# Designing a minibinder against DELTA-stichotoxin-Hcr4a-like

The target is the DELTA-stichotoxin-Hcr4a-like protein from Osmerus.

Target sequence: MSNLVKAVPVSISSRSVTIQITNQTENYTLINPNVWQYSGCAHIDPTSHIKPMESKVCSFIKTMGAAAGCVGVLTYETKRLQGKGCEEILAIMFSVPFDYNLYSNWFAVGIYGHGRACNRSLFKDMYYNKENRFTRSKADSEIMYDGNVLNVKAKMPDVLNTILTLELCEEPSLISTYTSLE

Starting binder sequence: NEDEIFAMTDEEKAIFQLLMEHYMVRKGMSEEQALQLLASMSNRQRREMLDRLMDQDEDGFFN

Computed backbone of the complex, before any changes:
Amino acid sequence: MSNLVKAVPVSISSRSVTIQITNQTENYTLINPNVWQYSGCAHIDPTSHIKPMESKVCSFIKTMGAAAGCVGVLTYETKRLQGKGCEEILAIMFSVPFDYNLYSNWFAVGIYGHGRACNRSLFKDMYYNKENRFTRSKADSEIMYDGNVLNVKAKMPDVLNTILTLELCEEPSLISTYTSLE
Amino acid sequence: NEDEIFAMTDEEKAIFQLLMEHYMVRKGMSEEQALQLLASMSNRQRREMLDRLMDQDEDGFFN
Repeated sequence: MSNLVKAVPVSISSRSVTIQITNQTENYTLINPNVWQYSGCAHIDPTSHIKPMESKVCSFIKTMGAAAGCVGVLTYETKRLQGKGCEEILAIMFSVPFDYNLYSNWFAVGIYGHGRACNRSLFKDMYYNKENRFTRSKADSEIMYDGNVLNVKAKMPDVLNTILTLELCEEPSLISTYTSLE
Repeated sequence: NEDEIFAMTDEEKAIFQLLMEHYMVRKGMSEEQALQLLASMSNRQRREMLDRLMDQDEDGFFN
């Protein structure tokens, strides 16, 4: 059976973000999702677990009945299946603005250390602060963040009902070998 | 005061976008009014305003 999940844009809202997360690791499960939104709300809640080699979708919409955007952050804990591992935090910032004619979609992906809460502070970091724990870009681009043991690749079209696609992978063994020799 | 809009960094534009939503959607200003207000502020003032507004989110719930 294919692990491919077909993500489709949400049709009941004039602004939405569907997030397709593909866990392309063999050794990590994504658990304990959390969401904080500056504007909008969840439409399809993030699944509680995303196992190795699984792909899952969630979605967020603008506040119904208001001319508002869909802007926020989503986190998952990364739990190593066996052996010692850090409980790092996969973090995703998404932004579809309320006035699309003036502004573009923006997004960011990153990996934080254990215990980083999914809250206003994380949103501020990923939305407008300059830090080394994420890569941020205007939509219609593909971005990557390289962590110590995991890396993230993502893309997001610059459209009102958009699909942010994200792949989580383990760092290549060559990079790990090189880092440990230093 | 307002040549700064054309020289704004991506970070400064991101802050501008959230403030536009606040004033137009939450405060009911017209686009022209919100643009005039925000254009009269420096980039630092807009950042400080957004930080302040986000610190106050907990208060706006009772009617």

All structures here are predicted, and every verdict on binding is computed from them rather than measured.

## Helices 2 and 4 at the target's aromatic residues

The first mutant combines A14L and M54L, and the pair is predicted to be beneficial. In binder helix 2, A14 lies against target Y127 and hydrogen-bonds to it through the backbone; leucine keeps this arrangement and also reaches target W106. In helix 4, L54 retains methionine's contacts with target Y38, F123 and K124, trading R120 for Y128. Both leucines plausibly suit this aromatic surface, though their contributions cannot be separated. This mutant becomes the parent.

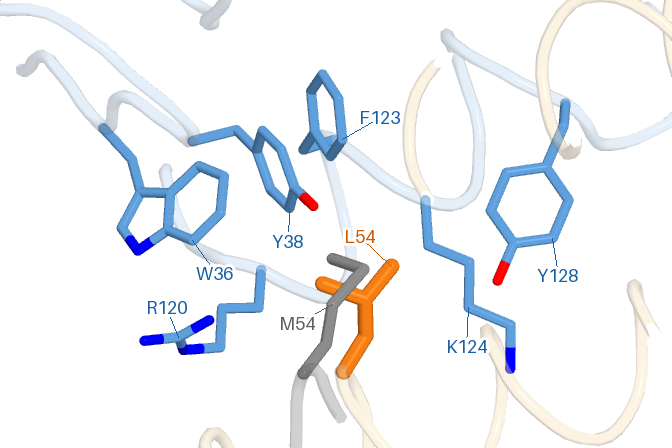
M54L near target Y38, F123, K124 and Y128, with the old side chain in gray, the new one in orange and target residues in blue. These views use one predicted model apiece and draw its polar contacts as dashes; the discussion ignores those that don't recur across predictions.

Together, R47K, L50W and F62S are predicted to destabilize the complex severely. In the parent, R47 and L50 of helix 4 both rest against target Y128, and R47 hydrogen-bonds to its backbone and to N129. Binder F62, in a loop, has no lasting contact. The mutant cannot be placed reliably on the target; lysine may fail to reproduce arginine's bonds, or tryptophan may be too large.

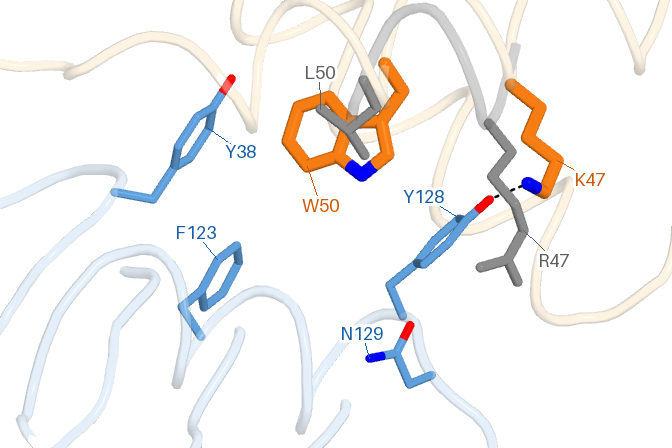
R47K and L50W beside target Y38, Y128 and N129.

Pairing the reversion L14A with N43P is expected to hurt. Alanine keeps target Y127 but gives up W106, and the salt bridge from binder E11 to target R136 disappears. Position 43 stays clear of the target, although proline could disturb helix 4. The result is consistent with a benefit from leucine at 14.

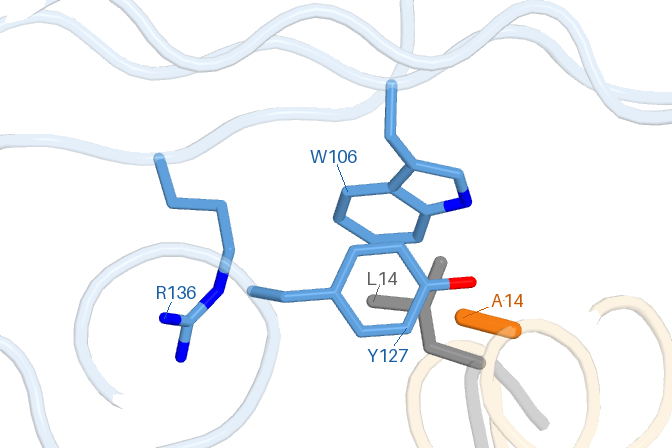
L14A with target W106, Y127 and R136.

The mutant D10E, L14Q, M49F is predicted to be strongly deleterious. Binder residue 10 still touches target W106, and residue 49 makes no persistent contact in either form. Q14 adds hydrogen bonds to target W106 and Y127, yet the design fares much worse. A polar amide may be a poor replacement for leucine between aromatic rings, even when it finds partners. The parent is kept.

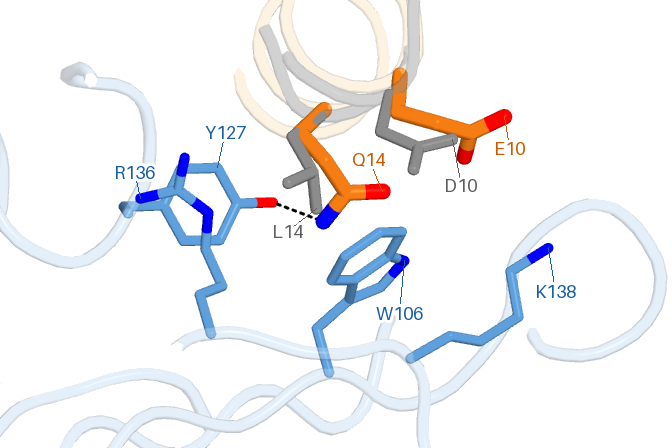
L14Q and D10E near target W106, Y127, R136 and K138.

## Helix 2 and the target loops around A68 and F98

Combining D10N, F16L and E21Q is predicted to destabilize the complex. Binder N10 remains against target W106, while L16 loses phenylalanine's marginal contact with Y103. Like glutamate, Q21 hydrogen-bonds to target S39 and the G69 backbone and touches F98, but it exchanges Y38 for A68. Binder R26 also loses its bond to the Y38 backbone. These shifts are modest, and removing the charge at 10 or 21 may matter more.

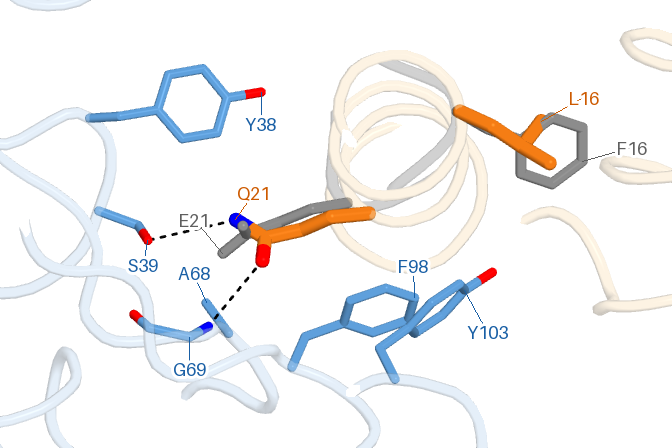
E21Q and F16L with target S39, A68, G69, F98 and Y103.

M20W with E58Q is predicted to be deleterious. Tryptophan lies against target F98 just as methionine does, so its bulk brings no new partner. In the binder's C-terminal loop, Q58 only grazes target R120, which E58 contacts more fully. Lost charge attraction is a possible cause.

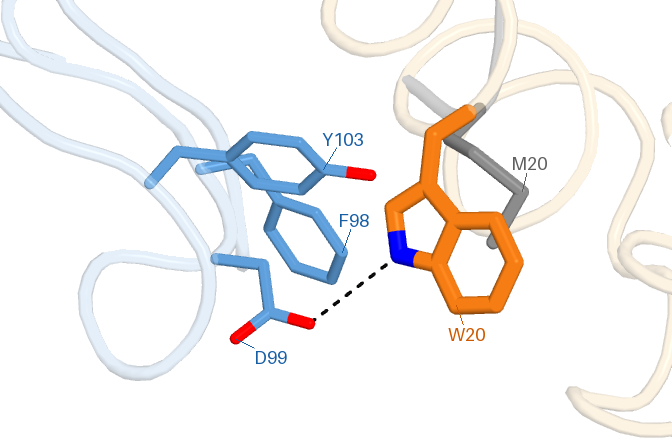
M20W beside target F98, D99 and Y103.

L14A, this time with V25I, is expected to hurt considerably. Again the contact with target W106 and the bridge from binder E11 to target R136 are lost. At the other end of the contact stretch of helix 2, V25 touches target A67 and A68, whereas I25 keeps only A67. Weakening both ends may explain the size of the loss.

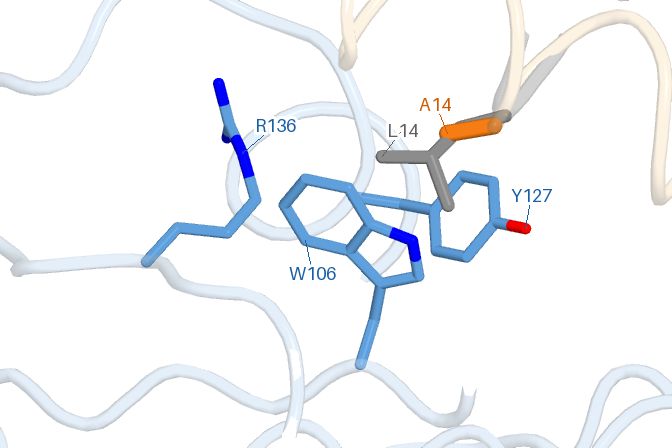
L14A among target W106, Y127 and R136.

The substitutions L18R, E31F and D57G are predicted to be highly deleterious, and no dependable binding arrangement emerges. The parent's L18 nestles among target Y38, F123 and Y127, an unfavorable place for a charge. Glycine at 57 cannot keep the salt bridge to target R120. Removing helix 3's E31 from beside the like-charged target D99 might offer relief, but any such gain is hidden.

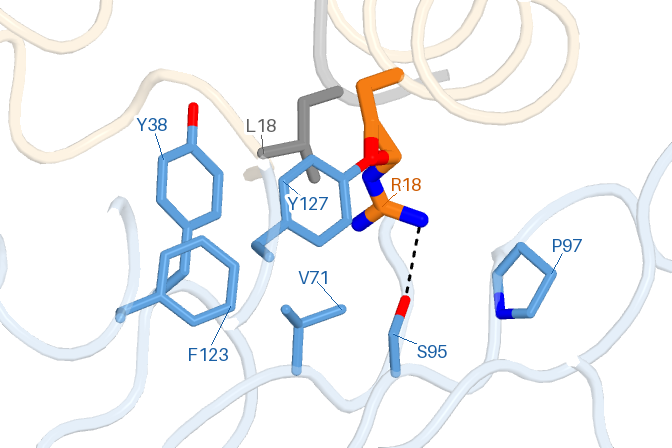
L18R with target Y38, V71, F123 and Y127.

A mutant carrying L14T and M20Y is predicted to destabilize the complex greatly. Its position on the target is too uncertain to assign contacts. Threonine is short, polar and poor at forming helices, so it probably cannot span target W106 and Y127 as leucine does. Tyrosine also puts a bulky ring where binder M20 meets target F98.

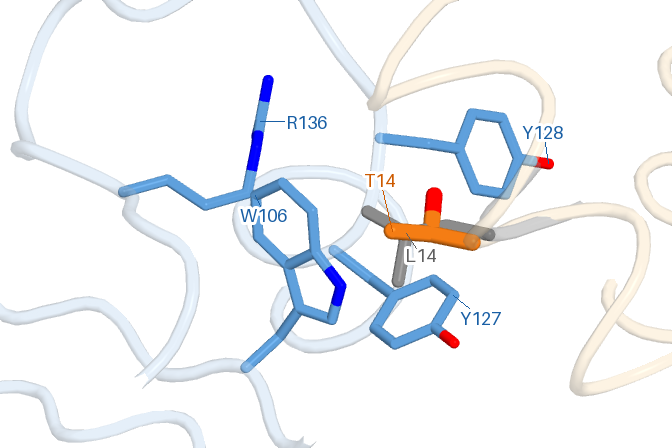
L14T near target W106 and Y127.

F16Y and L18F together are expected to hurt. Binder Y16 no longer brushes target Y103. F18 still meets target Y38, F123 and Y127 but loses the backbone hydrogen bond to Y38. Farther along, binder M20 and M24 leave target F98, and V25 leaves A68, suggesting that the larger ring at 18 props the helix away.

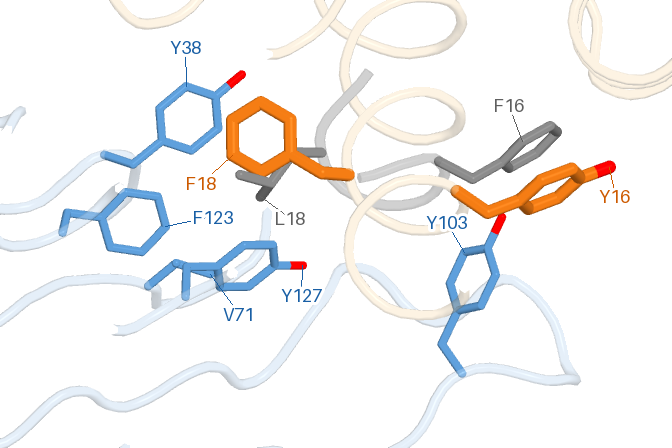
L18F and F16Y with target Y38, Y103, F123 and Y127.

With E11K and E21T, the predicted effect is strongly deleterious, and the model finds no trustworthy placement. Lysine puts a positive charge where binder E11 pairs with target R136. Threonine is probably too short for the hydrogen bonds that E21 makes to target S39 and the G69 backbone.

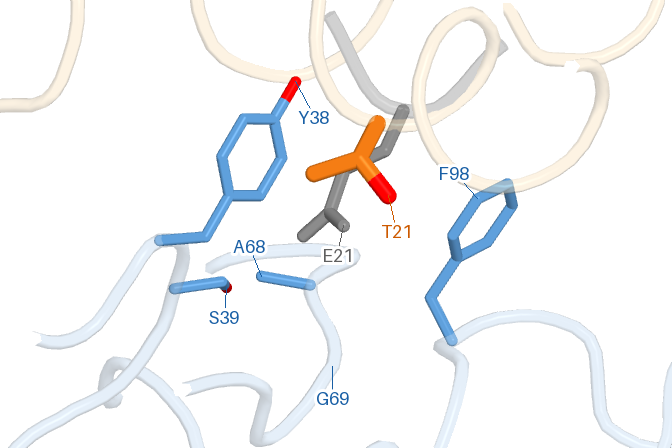
E21T beside target S39, A68, G69 and F98.

I15L plus E21F is expected to hurt badly, again leaving the binding geometry unresolved. Leucine changes the shape of the side chain resting on target Y128, a fairly conservative step. Phenylalanine at 21 is the likelier cause, since it can form none of glutamate's side-chain hydrogen bonds.

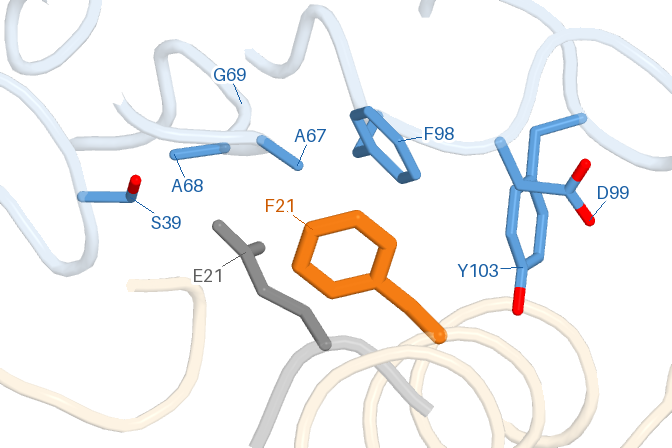
E21F near target S39, A68, G69 and F98.

The pair Q17A and R26H is predicted to be deleterious. Binder Q17 touches target P97 and Y103, and alanine keeps only Y103. R26 lies along target Y38 and bonds to its backbone, whereas histidine makes no stable contact. Both shorter side chains give up part of the interface, so either could be responsible. The parent is still the A14L, M54L design.

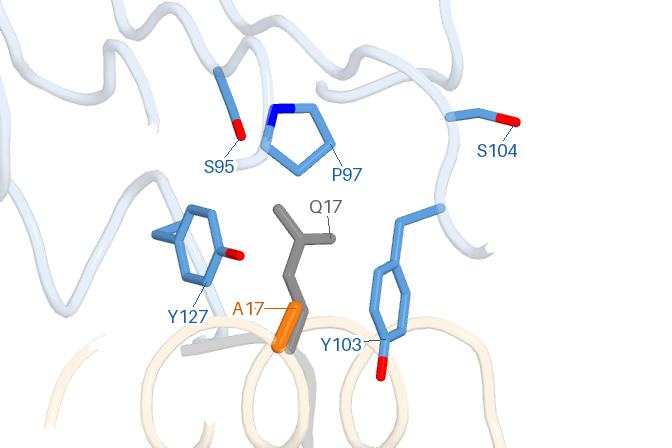
Q17A with target S95, P97 and Y103.

## The flanks at target Y128, D99 and Y103

L50F with F62Y is predicted to destabilize the complex markedly. Binder residue 62 still has no lasting partner. F50 adds target Y38 to its contact with Y128, and binder Q17 gains a hydrogen bond to S95. However, binder R47 loses its bond to the Y128 backbone, and L54 loses touch with Y128. As may be true of tryptophan here, the ring seems to crowd its neighbors in helix 4.

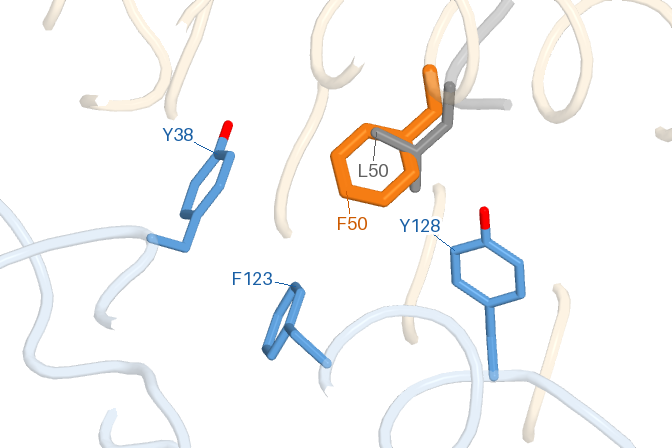
L50F beside target Y38, F123 and Y128.

The triple substitution M20Q, V25S, E31Q is expected to help. Binder residue 20 moves from target F98 to Y103, where glutamine makes a hydrogen bond. S25 keeps only target A67, and Q31 sits lightly against D99 without the former repulsion. Binder Q17 now bonds to target S95 and E21 to the F98 backbone, while M24 shifts from F98 to A67. The new bonds and the charge relief plausibly outweigh the loss of binder E11's salt bridge and R26's hydrogen bond, which therefore appear dispensable. All three substitutions pass into the new parent.

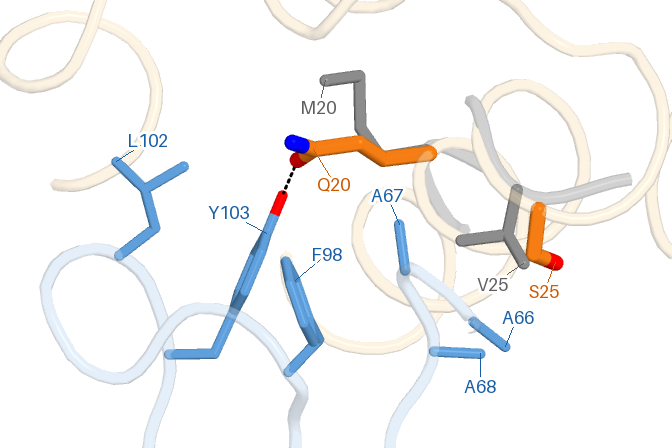
V25S and M20Q near target A67, A68, F98 and Y103.

On this background, I5L, K13S and E21N are predicted to be severely deleterious, with no credible docked structure. In the parent, I5 of helix 1 contacts target L102, and K13 skims Y103. Binder E21 bonds to the backbones of target G69 and F98, which the shorter, neutral asparagine may be unable to bridge.

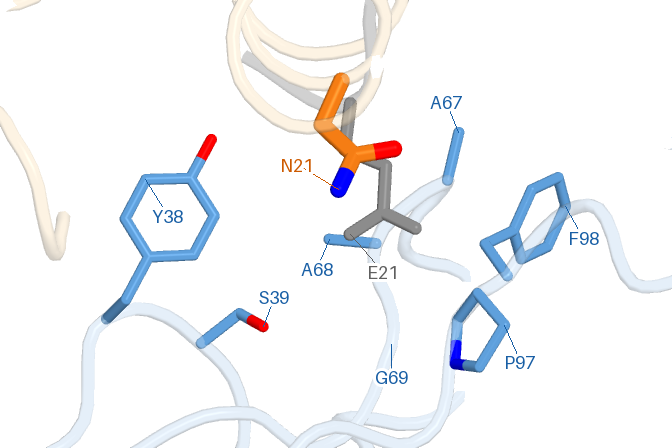
E21N with target A68, G69 and F98.

Introducing F16A and Q31R is predicted to stabilize the complex. Binder R31 forms a salt bridge with target D99, so this position has passed from repulsion through neutrality to attraction. A16 settles against target Y103, which phenylalanine only grazed. Binder I5 and K13 also close on Y103, and D10 pairs with target K138. Alanine may allow a closer approach than the larger residues tried at 16, although its effect is not isolated. Both substitutions are kept.

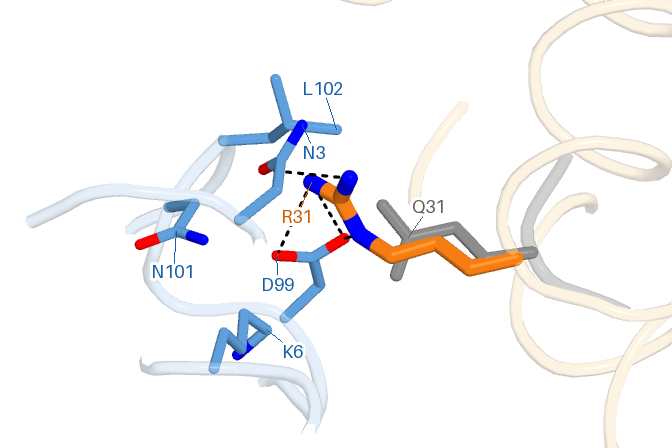
Q31R near target D99, N101 and L102.

## The resulting design

The best design carries A14L, F16A, M20Q, V25S, E31R and M54L. It is predicted to bind far better than the starting binder, and its interface is modelled with confidence.

Final binder sequence: NEDEIFAMTDEEKLIAQLLQEHYMSRKGMSREQALQLLASMSNRQRREMLDRLLDQDEDGFFN

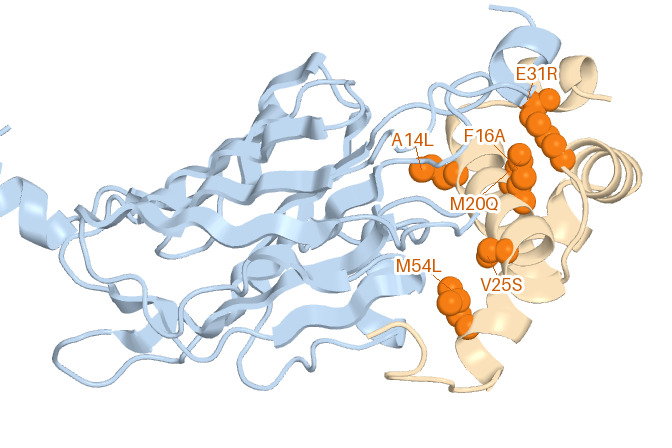
The whole final complex, with the target in pale blue, the binder in pale orange and side chains that differ from the start as orange spheres.

## What the target wants from a binder

Because every mutant changes several residues, the preferences at single positions are inferences. The predictions favor leucine at binder positions 14, 18, 50 and 54, against the aromatic surface of target Y38, W106, F123, Y127 and Y128. Mutants with small or polar residues at 14, arginine at 18, or aromatic rings at 18 or 50 all fare worse.

Around this core, the predictions favor polar side chains with enough reach: glutamate at binder position 21 for the target G69 and F98 backbones, glutamine at 17 for S95, and glutamine rather than a large ring at 20 for D99 and Y103. Every mutant replacing E21 is predicted to bind less well. Small residues suit binder positions 16 and 25, beside target Y103 and A67.

At the edges, the predictions favor complementary charge: arginine at binder position 31 facing target D99, and aspartates at 10, 51, 55 and 57 facing target K138, K124 and R120. They also favor keeping binder R47 bonded to target Y128 and N129, and avoiding an acidic side chain next to D99.